# Shaping a nanobody against Arabidopsis PI4KG6

The target was phosphatidylinositol 4-kinase gamma 6 (PI4KG6) from Arabidopsis thaliana, possibly just one domain of it: GVEPIPVNGGLGGAYYFRDEKGQSVAIVKPTDEEPFAPNNPKGFVGKALGQPGLKPSVRVGETGFREVAAYLLDYDHFANVPPTALVKITHSVFNVNDGMDGNKSREKKKLVSSKIASFQKFVPHDFDASDHGTSSFPVASVHRIGILDIRILNTDRHGGNLLVKKLDDGGVGRFGQVELIPIDHGLCLPETLEDPYFEWIHWPQASIPFSEEELDYIQSLDPVKDCEMLRRELPMIREACLRVLVLCTVFLKEAAVFGLCLAEIGEMMTREFRAGEEEPSELEMLCIEAKRLTTEQDVLSP

The starting binder was a nanobody (VHH) of 122 residues: EVQLVESGGGLVQPGGSLTLSCAASGFTVSEDYLAWYRQAPGKKRELVAGIYSGGSTVYMDSVKGRFTISRDNAKNSVYLQMNSLRAEDTAVYYCAAGYSWTELYEEGFDYWGQGTLVTVSS

Backbone model:
Amino acid sequence: GVEPIPVNGGLGGAYYFRDEKGQSVAIVKPTDEEPFAPNNPKGFVGKALGQPGLKPSVRVGETGFREVAAYLLDYDHFANVPPTALVKITHSVFNVNDGMDGNKSREKKKLVSSKIASFQKFVPHDFDASDHGTSSFPVASVHRIGILDIRILNTDRHGGNLLVKKLDDGGVGRFGQVELIPIDHGLCLPETLEDPYFEWIHWPQASIPFSEEELDYIQSLDPVKDCEMLRRELPMIREACLRVLVLCTVFLKEAAVFGLCLAEIGEMMTREFRAGEEEPSELEMLCIEAKRLTTEQDVLSP
Amino acid sequence: EVQLVESGGGLVQPGGSLTLSCAASGFTVSEDYLAWYRQAPGKKRELVAGIYSGGSTVYMDSVKGRFTISRDNAKNSVYLQMNSLRAEDTAVYYCAAGYSWTELYEEGFDYWGQGTLVTVSS
């Protein structure tokens, strides 16, 4: 094939892999080229793999398995996450920085030509949601993406992470339909409850009640089975990440049965600023109280 | 400062058992990635067993069913239970630790113990 091309955008190392005709087929992101990682090609270095990164609850070198987890959790392609896998891949295009202090770990990475990386199918698209008016997005697409974002406590769902592809549906006299493709799930499944970022909270579609199909999907979710699958497919995943997944999935299921819409659920998960200070979300407050009550009930139990 | 101290090595007859211990200081074993490696004279150091932060384990094929890696969070220690020992298990055994899940897939954990010798000889 042809030589991969480094991606110019973003804070980390990423590469378009192309077919024989030069068309992109995949995006590859090495774990040691993430922001703050030792081999970051854009100057954002200074931490070792496993240390807290851009988000305190998402460690450097650990966004790749999160990308894969988001795909694996997207049963029946409900949210339309592109196929993603964790791979070991060798290529000379990958960046290697010189070790500043001769650290053996960094020097061994300089001597090894292979890397562990996320490998995601490239999806041709026309623009992202930051460059497009949002009122035309299909309600079902916004709901399906939001359901996933809630389950994984996505801390980074902004318009730049939603690809928009125009569809030729043959509709005369109506605006064309668009397909939304959610990407960049590396900052999901934090190790603790954190302030999520759900840009869709403010979109009109998020205030529309869930459809019966969406409610059926939500009720079919089984966070115990989710965790069993993730432990099998991504054995490196930390149990703290899985606890967040369980908590957020249970919350989604209960809130949906109660009749809350996507926006209301997202608001309950989001922290607010009051008098210049960040306050815990309603979900965080519920968890704090539940933990207090459980501890009091278990005081004499081993 | 991270320190790993192995103990429990020694001379044992074929078919015997040993338990290797690795006492850790400077980090919490329950949250990190830990492994046992071994190096026989004149050979490359090789992974024997590893344990992920979440508790999942991996073993080299020749030790599966005979060796068990475990950890004790209260003692901040990791263990290698070695049963049915064979002459080819003779090596210096090293405890290794790292912050990142990639350590079990890449050679060169950041932190290593000094090693403990296991000799299996009749």

The site was built mostly from loops. The target's L49, F65, L86 and I116 offered hydrophobic surface, as did the stretch of P235, M236 and I237. Among these lay G50 and G61, the polar T31 and S114, the basic R59, K115, R231 and R238, and the acidic D32, E62 and E239. Numbering is sequential along each chain and follows no antibody scheme.

Nothing was measured at the bench; every structure and outcome here came from prediction. Each design was made from the best one up to that point, the parent sequence, and compared with it.

## Design 1: Y52W and S100V

Y52W enlarged an aromatic residue in CDR2, and S100V put a branched hydrophobic side chain into CDR3. The starting nanobody could not be placed reliably on the target, so neither old residue had identifiable partners.

The pair ranked worse and was dropped. Its placement was also uncertain, leaving no contacts to explain the result.

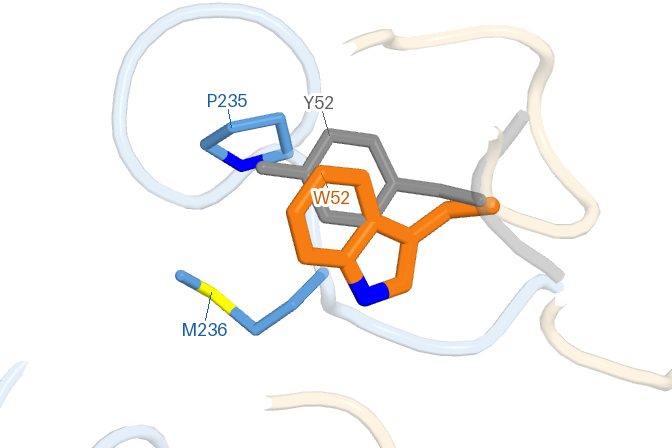
Y52W beside target P235 and M236, with the old side chain in gray, the new one in orange and the target's residues in blue. These views use one predicted model apiece and draw its polar contacts as dashes; the text counts only contacts that most of the models share.

## Design 2: G50A and E103S

G50A added a methyl group in CDR2, while E103S traded a CDR3 carboxylate for a small hydroxyl. Again there were no dependable contacts for the old residues.

This was a predicted gain, and the design became the parent sequence. The nanobody now settled into a definite position, although neither its A50 nor its S103 touched the target consistently. The benefit was presumably indirect, perhaps through the shape of CDR3 or the removal of an awkward charge, and the two swaps could not be separated.

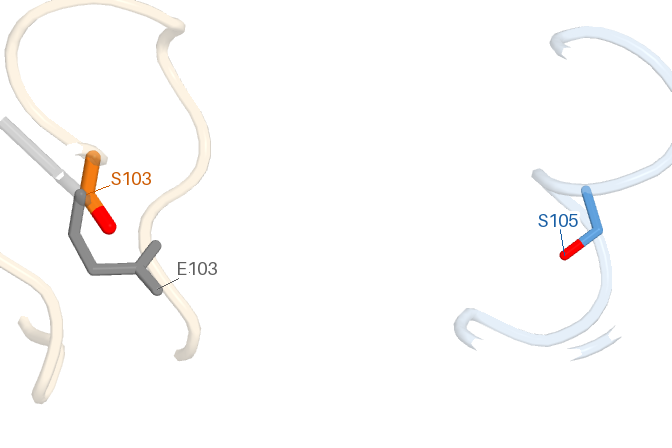
The binder's E103S swap, drawn with target S105.

## Design 3: Y52M, S100W and E106Y

The swaps Y52M, S100W and E106Y all fell on contact residues. In CDR2, Y52 had rested on target P235 and M236. In CDR3, S100 had lain against target L49, and E106 had packed against target I116 while hydrogen bonding to its backbone.

The combination was computed to be strongly unfavorable and was discarded. The nanobody no longer had a well-defined position. Losing the flat ring at 52 or forcing an indole into the space of a serine could each have been responsible, but no single swap could be blamed.

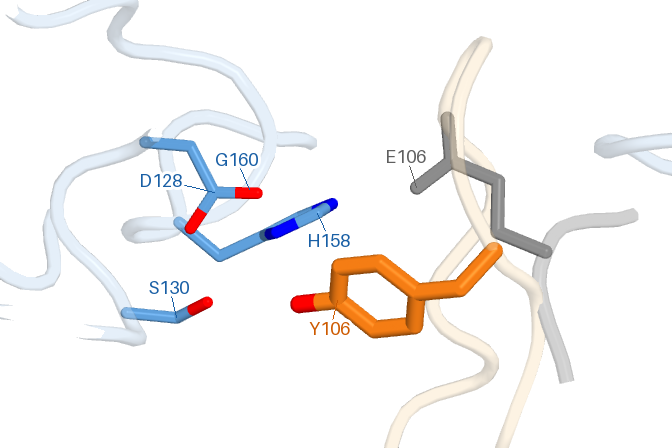
E106Y with target D128, S130, H158 and G160, the old binder superposed on the new pose.

## Design 4: E31Q, S53Q and T102W

E31Q, S53Q and T102W altered one residue in each CDR. The backbone of E31 had hydrogen bonded to target R238, S53 had grazed target M236, I237 and R238, and T102 had sat against target T31 and I116.

A large predicted loss followed, and the parent sequence stayed. No trustworthy placement remained. Since the bond from position 31 used the main chain, crowding by the larger side chains at 53 or 102 seemed the likelier cause.

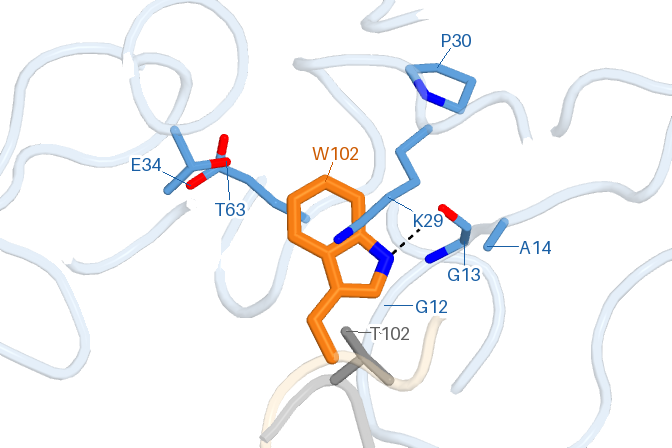
T102W among target residues including K29, P30, E34 and T63, with the old binder overlaid on the new pose.

## Design 5: A50G and E106Y

A50G restored the CDR2 glycine, where alanine had made no lasting contact. E106Y replaced the CDR3 glutamate that had packed against target I116 and bonded to its backbone.

The ranking was essentially unchanged, so neither swap was kept. Y106 preserved the bond to the I116 backbone and leaned on target K115, while the binder's T102 lost its packing against target T31. Tyrosine appeared to fit, exchanging one set of contacts for a comparable one, which pointed to the other two swaps as the trouble in design 3.

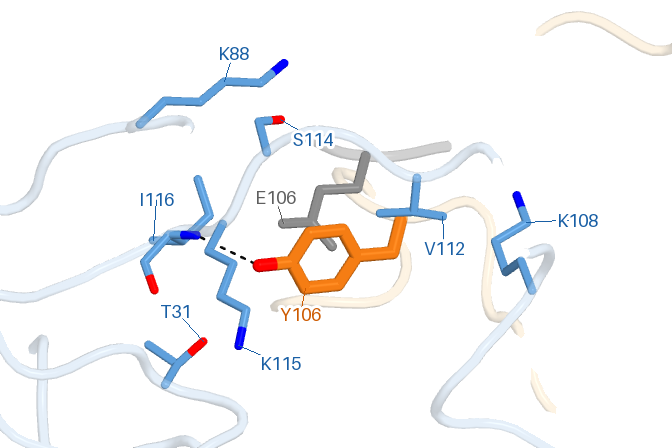
E106Y with nearby target residues, including T31, S114, K115 and I116.

## Design 6: V29F, A50G and E107Q

V29F in CDR1 and E107Q in CDR3 were combined with A50G. None of the three old residues had been in steady touch with the target.

The design ranked far worse and was set aside. Its position on the target became uncertain, so contacts offered no explanation. Residue 29 commonly points inward to support CDR1, and a phenyl ring might have reshaped that loop, though the lost charge at 107 could also have mattered.

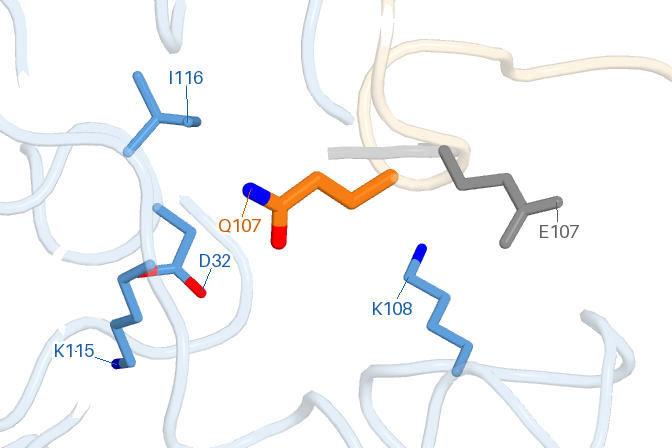
E107Q with target D32, K108, K115 and I116, the old binder superposed on the new pose.

## Design 7: A50G, L104F and E106Y

Here L104F in CDR3 accompanied A50G and E106Y. Of the old residues, only E106 had engaged the target consistently, at I116.

The set was computed to be strongly favorable, and all three swaps entered the parent sequence. Y106 kept the bond to the target's I116 backbone, packed against K115 and I116, and added a hydrogen bond to T31. Elsewhere in CDR3, Y99 now met target G50 and W101 met target T31, while T102 gave up its packing on T31 and I116.

Only L104F distinguished this from design 5, so in this background the phenylalanine made the difference. Yet F104 had no persistent contact with the target. It probably worked from within the nanobody, bracing CDR3 so that the neighboring aromatic rings sat better.

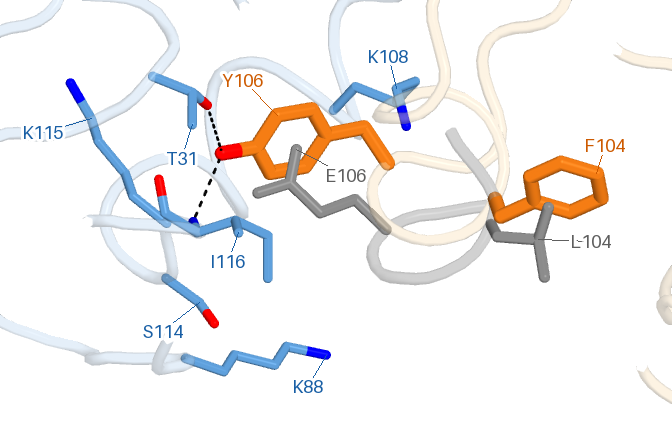
E106Y and L104F with target residues including T31, K115 and I116.

## Design 8: E31D, D32N and T102V

E31D and D32N changed CDR1, and T102V changed CDR3. The binder's E31 had bonded through its backbone to target R238, and its D32 had formed salt bridges with target R59 and R238. T102 by now only brushed target T31, L49 and G61.

The predicted effect was neutral, and the parent sequence was retained. D31 kept the backbone bond, but N32 made only glancing contact with the arginines. V102 packed against target T31 and L49, while Y99 lost target G50 and Y106 lost its bond to T31. Either the new packing offset these losses, or the salt bridges were worth little, as is common for exposed ion pairs.

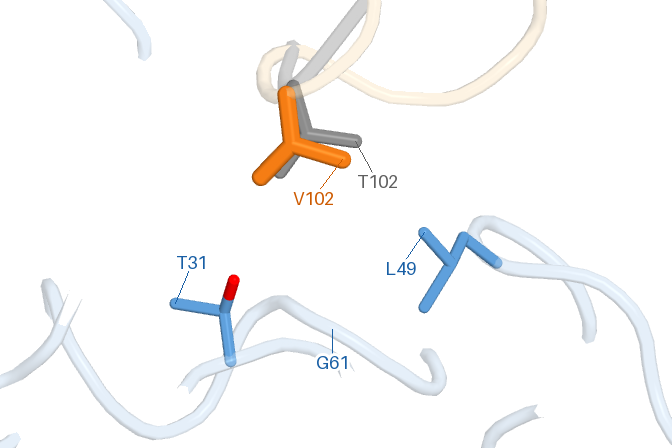
T102V beside target T31, L49 and G61.

## Design 9: E31D, D32N, V58R and M60A

E31D and D32N returned, this time with V58R in CDR2 and M60A in the framework. The two old acidic residues had engaged the target's arginines as just described, whereas V58 and M60 had no regular partners on the target.

There was a slight predicted gain, enough to carry all four swaps forward. D31 again held the backbone bond to target R238, and N32 only skimmed R59 and R238. Neither R58 nor A60 made a steady contact, so the interface did not account for the improvement.

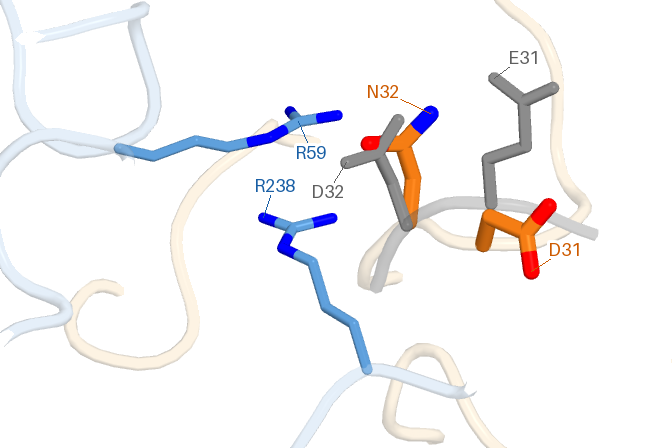
The binder's D32N and E31D swaps with target R59 and R238.

## Design 10: S53R

The lone swap S53R replaced a CDR2 serine that had lightly touched target M236, I237 and R238.

It was expected to hurt badly and was rejected. The nanobody could no longer be positioned with confidence. A long cationic side chain probably found too little room against that loop and may also have been repelled by target R238. Crowding would fit the glutamine of design 4 as well.

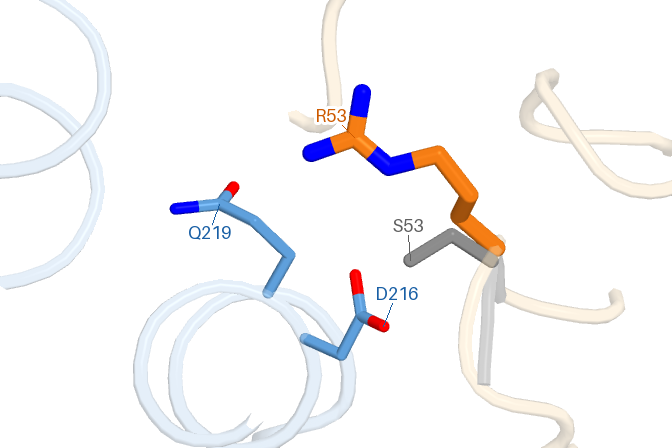
S53R with target D216 and Q219, the old binder overlaid on the new pose.

## Design 11: L34M and R58V

L34M changed CDR1, and R58V restored the original CDR2 valine. Neither old residue had made a stable target contact.

The design ranked about level with the parent sequence and was not adopted. The new side chains also stayed off the target, but other contacts shifted. N32 hydrogen bonded to target R59, and S53 to the backbone of target I237. Meanwhile, D31 lost its backbone bond to target R238, Y33 lost its packing there, S56 left target P235, and the binder's K44 approached the like charge of target K108. These changes may simply have cancelled.

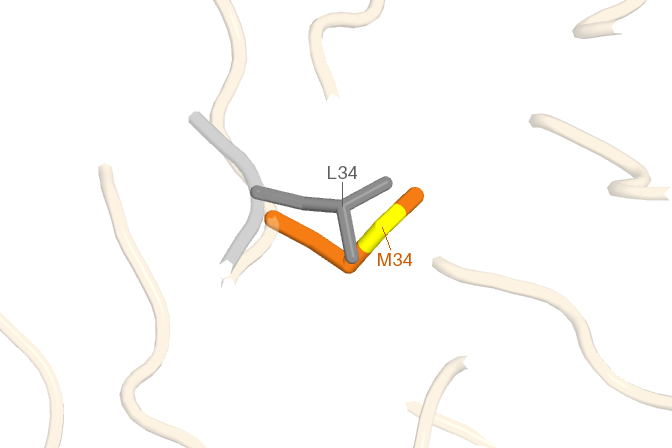
L34M, with no target residue near enough to draw.

## Design 12: R58V and S103T

R58V was paired with S103T, which added a methyl branch in CDR3. Both R58 and S103 had lacked consistent contact with the target.

The result was a predicted loss, leaving the parent sequence in place. Neither new residue engaged the target. D31 gained packing and a salt bridge with target R238, plus a bond to the backbone of target E239, but both D31 and Y99 lost their backbone bonds to R238. The branched threonine may have nudged CDR3 out of register.

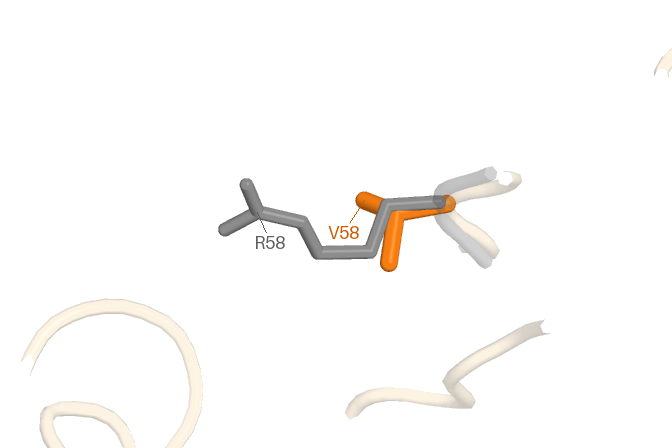
R58V, with no target residue within drawing distance.

## Design 13: R58V and S103A

The same two noncontacting residues were swapped again, now as R58V and S103A.

No appreciable change was predicted, and the swaps were not taken up. Neither V58 nor A103 held a target contact. Because this differed from design 12 only at 103, the earlier loss traced to threonine. The position seemed to prefer a small, unbranched residue, which also fitted the replacement of glutamate in design 2.

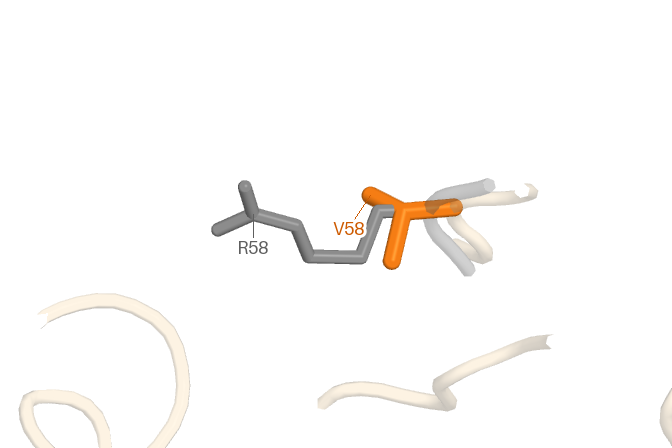
The R58V swap, too far from the target for any of its residues to appear.

## Design 14: R58I

R58I put a branched hydrophobic residue in place of the CDR2 arginine, which had no steady partner on the target.

The swap was computed to be neutral, so arginine stayed. I58 likewise made no lasting contact. Position 58 therefore looked permissive, and its charge was unlikely to explain the small gain in design 9.

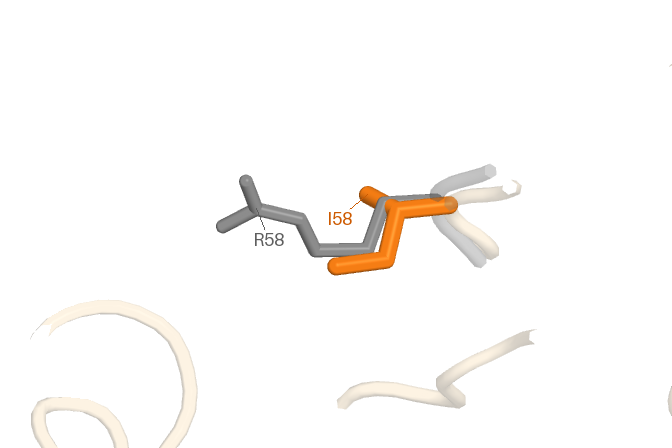
R58I, with no target residue close enough to show.

## The best design and what the target wants

Design 9 was the best overall and ranked far better than the start, although its predicted interface was only moderately confident. It differed from the start by E31D, D32N, V58R, M60A, E103S, L104F and E106Y.

Its sequence was: EVQLVESGGGLVQPGGSLTLSCAASGFTVSDNYLAWYRQAPGKKRELVAGIYSGGSTRYADSVKGRFTISRDNAKNSVYLQMNSLRAEDTAVYYCAAGYSWTSFYYEGFDYWGQGTLVTVSS

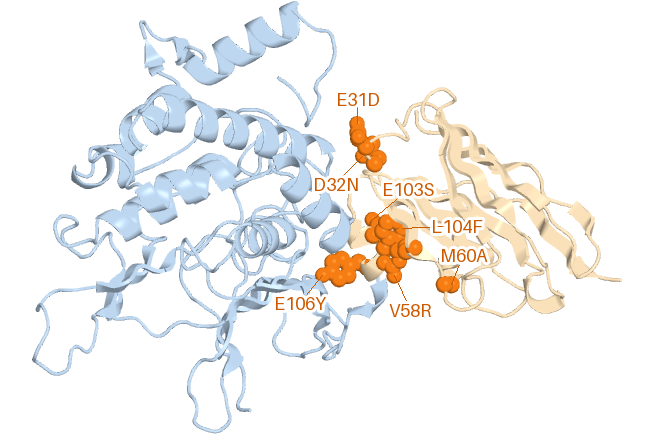
The whole final complex, with the target in pale blue, the binder in pale orange and the side chains that differ from the start as orange spheres.

The predictions favored an aromatic CDR3 spread over the target's hydrophobic surface. W101, which was never varied, lay against target T31, E62, F65, L86, I116 and M236 and bonded to the G61 backbone. Y106 covered target D32, L49, K115 and I116, with hydrogen bonds to T31 and the I116 backbone. Y105 added packing on target I116, Y99 on target G50, and the small S100 on target L49. Behind these contacts, the preference was for phenylalanine at 104 and serine or alanine at 103.

The target loop from P235 to R238 formed the other anchor. The binder's Y52 rested on P235 and M236, S56 touched P235, and Y33 bonded to the M236 backbone while packing against R238. The backbones of D31 and Y99 also held that arginine, whereas salt bridges to it appeared dispensable.

The predictions argued against arginine at binder position 53 and threonine at 103. Less certainly, because those swaps came in groups, they disfavored replacing Y52, enlarging S100, putting tryptophan at 102, and combining V29F with E107Q. Overall they favored aromatic rings at the main contacts, with small residues between them.